# Side-chain changes in a minibinder against a Bacteroidota nucleotidyltransferase domain-containing protein

The target is a nucleotidyltransferase domain-containing protein from Bacteroidota.

Target sequence: MTTNIDILKTVKSRLKEELGDDLNKVILFGSRINKKANEFSDFDVLIILNTPVHWTTKNLVRNICFNISLEHDVFIDSKIIYLEDLETKFWGKHPLFTDAIKNGIHA

Starting minibinder: EISLRDLKQKVFNFLFDNVGGMSKRERRRFFSILKKIDSKEELREFLEKLKKSYKLTEETAKRKLEEFEEELKELQ

This is the structural model for those sequences.
């Protein structure tokens, strides 16, 4: 059985291969964090990008996550945000992002 | 040249970008449907259902679905 850490490392590794320095952080959050989660729980991942190199960068991230989802038979639901947007007062205070950053498992 | 898997990825991204208000449950459902599609005919059938079943109010979304149908014809 593939662990949450193994899947998370795979996501980060493949994203790093394609995005290089544009990739900031990959964070597992949501139901898989708590001990009651099982292999059928969704894999909620927050992906923080430094700046877009190309206008299709979000689509590339989703494509990579889609392929990994097929490989591990688990739905990886990605949330993608640019670091610049997190640094604004509005998004930097949003509970979804602050909770994921504070309490999530960082790859 | 594009594979069936690659086209399924493009369709999934299209749904994510163009079906407003799509819940996590709906995203999971679409992933499950796309995962099970194994042939050009199955994907074509799904694209036809999308055109009928979803409120695709923008002409660009409708054109994108037509583009997927054309790409499907050229699939090896």
């Amino acid at each position: 059985m593939t662990t949450n850490i193994d899947i998370l490392k795979t996501v980060k590794s493949r994203l790093k291969e394609e995005l290089g320095d544009d990739l900031n952080k990959v964070i597992l959050f949501g139901s898989r964090i708590n001990k009651k989660a099982n292999e059928f729980s969704d894999f909620d991942v927050l992906i923080i990008l430094n700046t877009p190199v190309h206008w299709t960068t979000k689509n590339l991230v989703r494509n990579i996550c889609f392929n990994i989802s097929l490989e591990h038979d688990v739905f990886i639901d990605s949330k993608i945000i640019y670091l610049e947007d997190l640094e604004t007062k509005f998004w930097g205070k949003h509970p979804l992002f602050t909770d994921a950053i504070k309490n999530g498992i960082h790859a | 040249e594009i594979s069936l898997r690659d086209l399924k990825q493009k369709v999934f991204n299209f749904l994510f970008d163009n079906v407003g208000g799509m819940s996590k449950r709906e995203r999971r459902r679409f992933f499950s449907i796309l995962k099970k599609i194994d042939s050009k005919e199955e994907l074509r059938e799904f694209l036809e259902k999308l055109k009928k079943s979803y409120k695709l109010t923008e002409e660009t979304a409708k054109r994108k679905l037509e583009e997927f149908e054309e790409e499907l014809k050229e699939l090896q």

All structures and outcomes described here are computed predictions, and none has been verified by measurement.

## 1. Candidate R5L+F12Y

The R5L+F12Y mutant looks like an improvement in predicted binding. Both positions lie in the binder's first helix. R5 only grazes target N67 and L70, while L5 also brushes target F66, and Y12 packs against F66 as F12 does. Leucine may suit this largely nonpolar patch better than a charged arginine, but neither mutation is tested alone. The candidate becomes the incumbent.

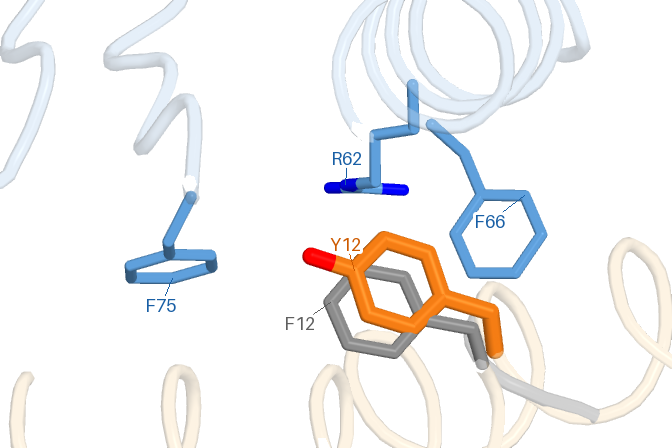
F12Y beside target R62, F66 and F75, with the old side chain in gray, the new one in orange and target residues in blue. These views use one predicted model apiece and draw its polar contacts as dashes; the description keeps to bonds found in a majority of the models.

## 2. Candidate F16M

When F16M is applied, predicted binding remains about the same. In the first helix, methionine packs against target R62 just as phenylalanine does. Arginine offers a hydrocarbon stem beneath its charged tip, and an aromatic ring seems unnecessary for covering it. The incumbent is retained.

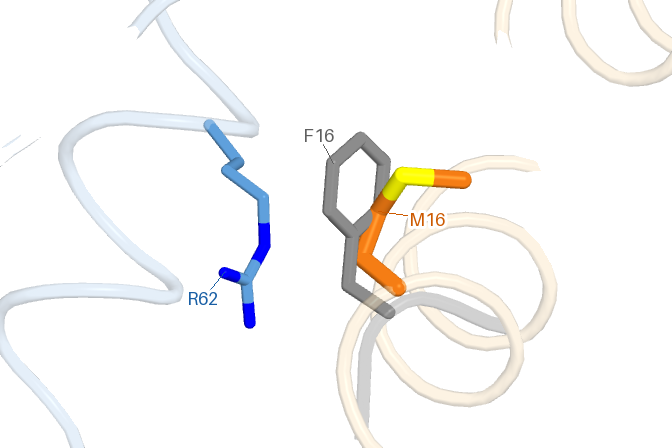
F16M beside target R62.

## 3. Candidate K8E+F16L+D17M

With K8E+F16L+D17M, the modelled complex seems far more loosely bound, and no reliable binding arrangement emerges. In the incumbent's first helix, K8 packs against target F66, F16 rests on target R62, and D17 forms a salt bridge with that arginine. Methionine cannot supply the salt bridge, and glutamate reverses the charge at position 8. Either could be costly, but this candidate cannot separate its mutations. It is discarded.

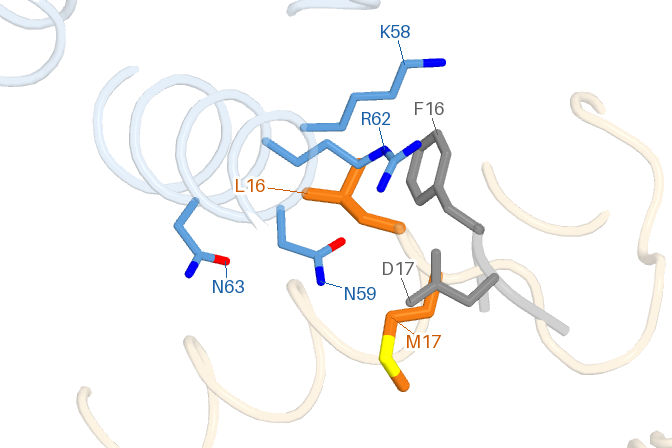
F16L and D17M, overlaid on the earlier design's pose, with target K58, N59, R62 and N63.

## 4. Candidate L5Y+K8E+K24F

For L5Y+K8E+K24F, predicted affinity falls sharply, and the binder's placement becomes uncertain. The incumbent's K24, in the second helix, forms salt bridges with target D42 and D44 and packs against D77. Phenylalanine would bring an uncharged ring to this acidic cluster. However, L5Y also adds bulk near target F66, and K8E recurs from candidate 3, so the cause is unresolved. The incumbent stands.

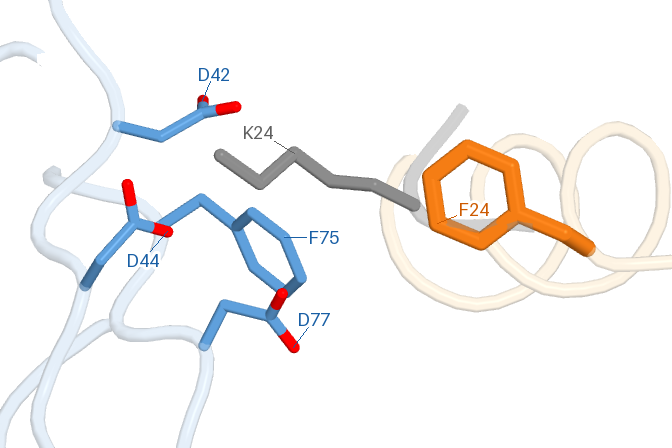
K24F, overlaid on the earlier design's pose, with target D42, D44, F75 and D77.

## 5. Candidate Q9S+K35I

The Q9S+K35I form is predicted to grip the target much less tightly, with no dependable docking geometry. In the incumbent, first-helix Q9 packs against target N63 and F66 and hydrogen-bonds to N67. Second-helix K35 lies against target L70 and pairs with D73. Serine is probably too short to replace glutamine, and isoleucine cannot form a salt bridge. Both losses may contribute, and neither mutation is kept.

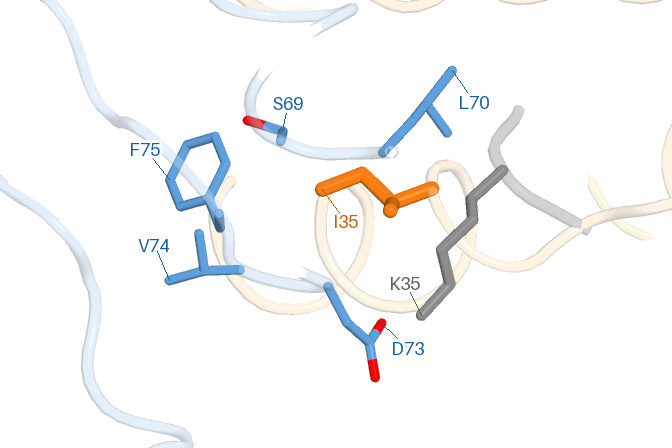
K35I beside target S69, L70, D73, V74 and F75.

## 6. Candidate K24R+F31N+L34I

The K24R+F31N+L34I variant is expected to be a far weaker binder than the incumbent, and it has no well-defined pose. All these positions are in the second helix. K24R preserves the charge facing target D42 and D44, and L34I keeps a nonpolar residue where leucine meets target F66. F31N is the most drastic, placing a small amide where a ring packs against target F66, S69, L70 and F75. It is the likeliest cause, though not isolated, and the candidate is dropped.

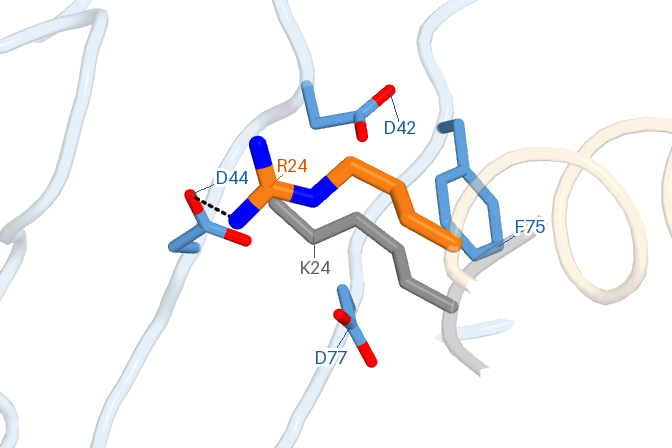
K24R beside target D42, D44, F75 and D77.

## 7. Candidate F31H

The F31H mutant looks like a large step backward in predicted binding. Histidine still packs against target F66, S69 and F75 but loses L70, and a new contact between binder K24 and target F75 does not compensate. Together with candidate 6, this suggests that the site favors a large hydrophobic ring over a smaller, more polar group. F31 is retained.

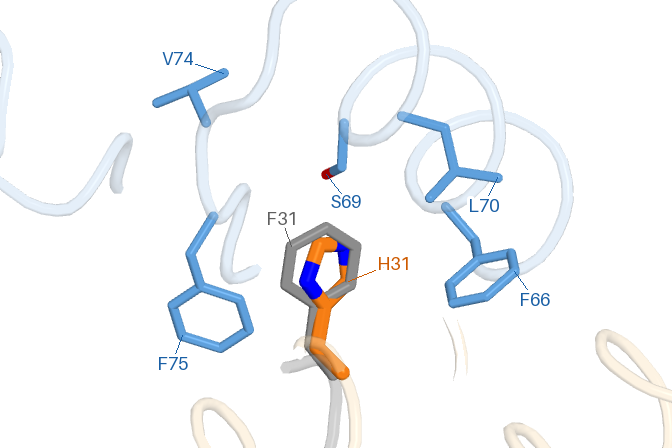
F31H among target F66, S69, L70, V74 and F75.

## 8. Candidate N13Y

When N13Y is introduced, modelled binding weakens greatly, and the binder cannot be placed with confidence. N13, in the first helix, packs against target N59 and hydrogen-bonds to N63. Its compact amide appears to fit closely against the target helix, where tyrosine would probably be too bulky to reproduce that bond. The incumbent is unchanged.

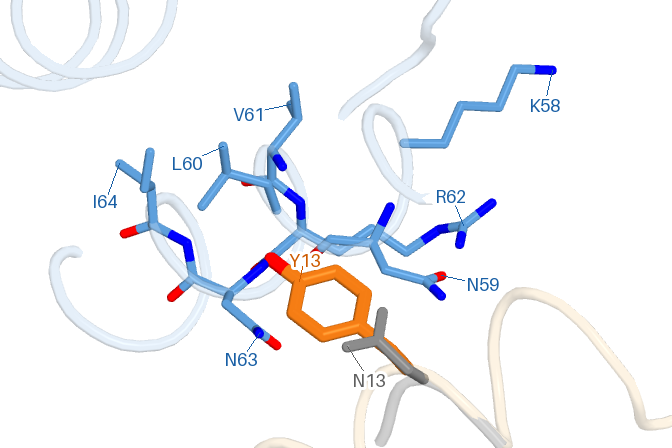
N13Y, overlaid on the earlier design's pose, with target residues K58 through I64, including N59, R62 and N63.

## 9. Candidate Y12L

With Y12L, the predicted complex seems much more loosely bound and lacks a trustworthy geometry. Both phenylalanine and tyrosine at this first-helix position pack against target F66. Leucine is hydrophobic but shorter and not flat, so the result suggests a need for an aromatic ring's reach and shape. Y12 stays.

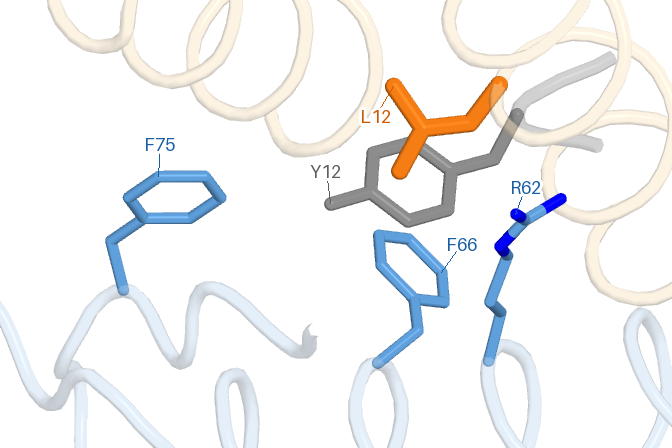
Y12L beside target R62, F66 and F75.

## 10. Candidate N13R+R28E

For N13R+R28E, computed affinity drops steeply, and the binder adopts a different pose. In the incumbent, second-helix R28 forms a salt bridge with target D42 and packs against F75, whereas E28 makes no persistent contact. R13 leaves the site that N13 occupies at target N59 and N63 and takes over R28's partners. Repulsion between E28 and target D42, together with loss of the compact amide, could explain the shift. The candidate is set aside.

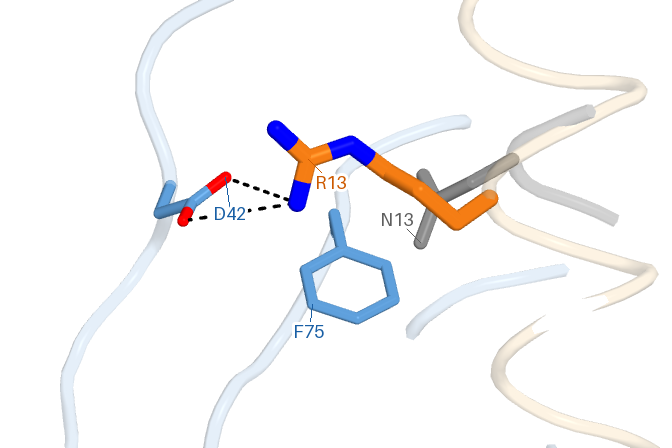
N13R, with the old binder overlaid on the new pose, beside target D42 and F75.

## 11. Candidate F16L

The F16L form is predicted to grip the target more tightly. Leucine keeps the packing against target R62. Elsewhere, binder L5 now packs against target F66 and binder N13 against R62, while binder L34 eases away from F66. Since methionine is neutral here, leucine's compact, branched shape may be what lets the first helix settle closer. The loss in candidate 3 therefore probably involves K8E, D17M or the combination. This candidate becomes the incumbent.

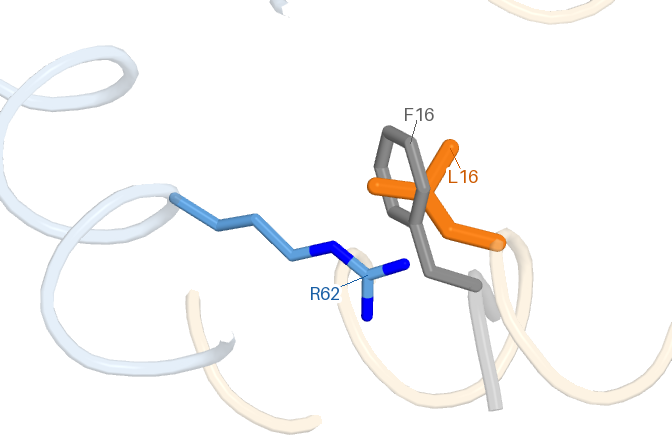
F16L beside target R62.

## 12. Candidate L34Y

The L34Y variant is expected to bind far more weakly than the incumbent, and no convincing pose is found. Second-helix L34 now only skims target F66, so lost contact explains little. Tyrosine may instead crowd the interface or disturb packing within the binder. The mutation is not kept.

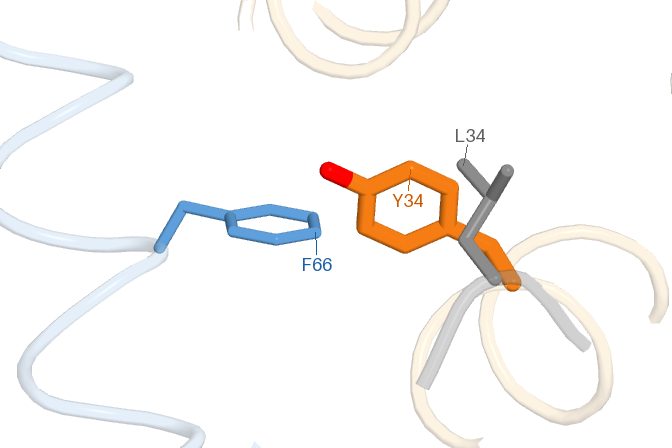
L34Y, overlaid on the earlier design's pose, with target F66.

## 13. Candidate E48N+L56F+E67Q

The E48N+L56F+E67Q mutant looks like a step forward in predicted binding. These binder positions lie in the third helix, a loop and the fourth helix, respectively, and none touches the target consistently before or after mutation. The contacts thus do not explain the gain. Reduced negative charge near an acidic site, or altered internal packing, might contribute. All three mutations pass into the new incumbent.

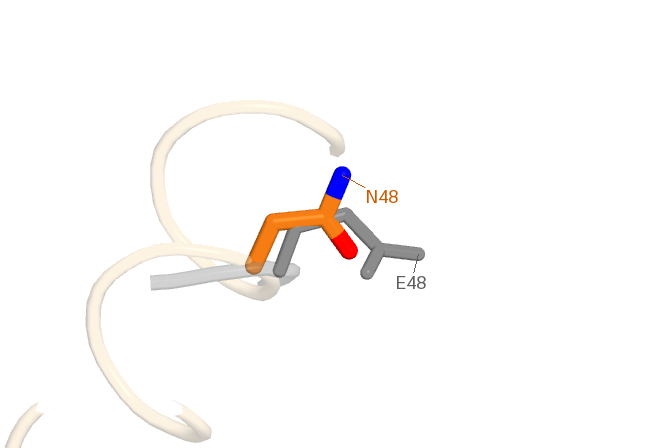
E48N, with no target residue close enough to be drawn.

## 14. Candidate Q9M+L50N

When Q9M+L50N is applied, binding is expected to weaken. M9 preserves the packing against target N63 and F66 but loses glutamine's hydrogen bond to target N67. Binder position 50, in the third helix, has no lasting target contact in either form, although a polar replacement for leucine could unsettle the fold. The missing hydrogen bond is a plausible but unproven cause. The incumbent is retained.

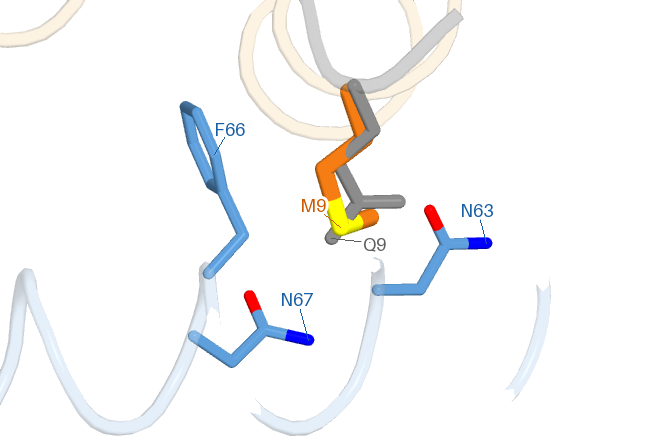
Q9M beside target N63, F66 and N67.

## 15. Candidate S32M+T60E

With S32M+T60E, the modelled complex seems about as tightly bound as before. Binder position 32, in the second helix, and position 60, in the fourth, make no sustained target contact with either side chain, which is consistent with the neutral result. The mutations are not carried forward.

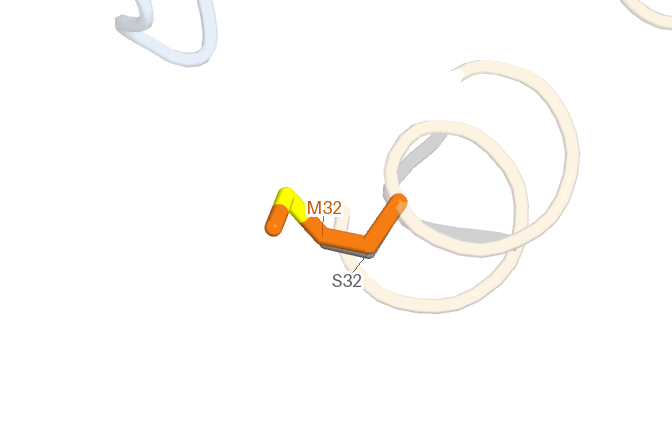
S32M, with no target residue close enough to be drawn.

## 16. Candidate L16P

For L16P, predicted affinity declines severely. Proline loses the packing against target R62 that phenylalanine, methionine and leucine all provide. Binder L5 also loses its packing on target F66, and binder N13 on N59, although binder F31 gains contact with target V74. Proline lacks a backbone amide hydrogen and probably distorts the first helix, which would explain these more distant losses. L16 is kept.

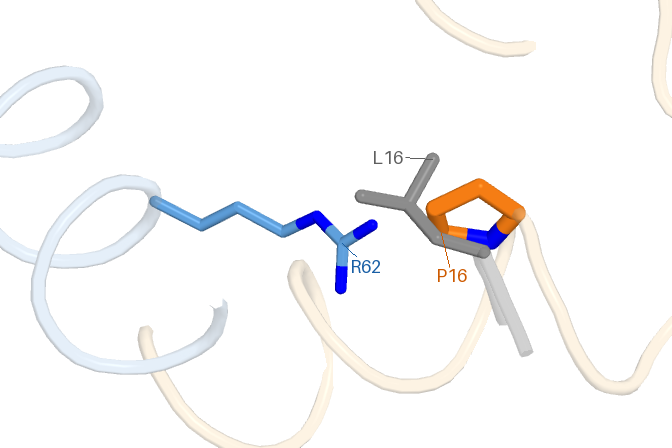
L16P beside target R62.

## The resulting design and what the target favors

The best design is candidate 13, which carries R5L+F12Y+F16L+E48N+L56F+E67Q. Its interface is modelled with confidence, and it is predicted to bind far better than the starting design.

Final sequence: EISLLDLKQKVYNFLLDNVGGMSKRERRRFFSILKKIDSKEELREFLNKLKKSYKFTEETAKRKLEQFEEELKELQ

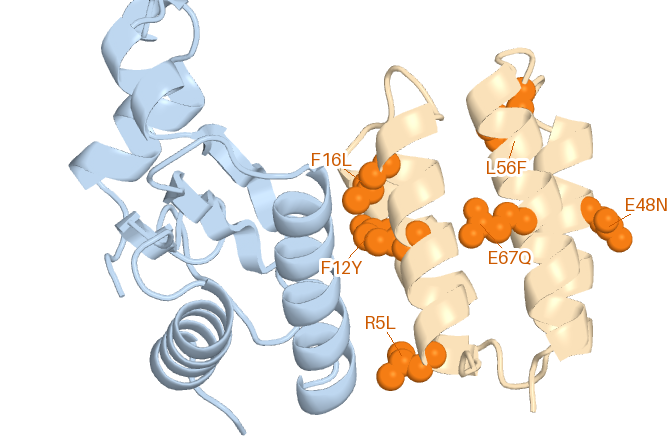
The whole final complex, with the target in pale blue, the binder in pale orange and side chains that differ from the start as orange spheres.

The predictions favor a hydrophobic center around target F66, L70 and F75. Binder positions 12 and 31 supply aromatic rings, with Y12 against F66 and F31 spanning the patch, and L5 adds further packing. At position 16, leucine is the best of the residues tried against target R62.

Along the target helix, the favored design keeps amides at binder positions 9 and 13, hydrogen-bonded to target N67 and N63, respectively, and binder D17 opposite R62. Its second helix presents positive charges to the target's acidic loops and strands: K24 to D42 and D44, R27 to D77, R28 to D42 and K35 to D73. Support for these salt bridges is less direct, because R27 is never varied and the other residues change only in combinations.

The predictions most clearly disfavor leucine at binder position 12, bulky residues at 13, proline at 16, smaller polar residues at 31 and tyrosine at 34. More tentatively, they argue against glutamate at 8 and against removing or reversing the charges that pair with the target.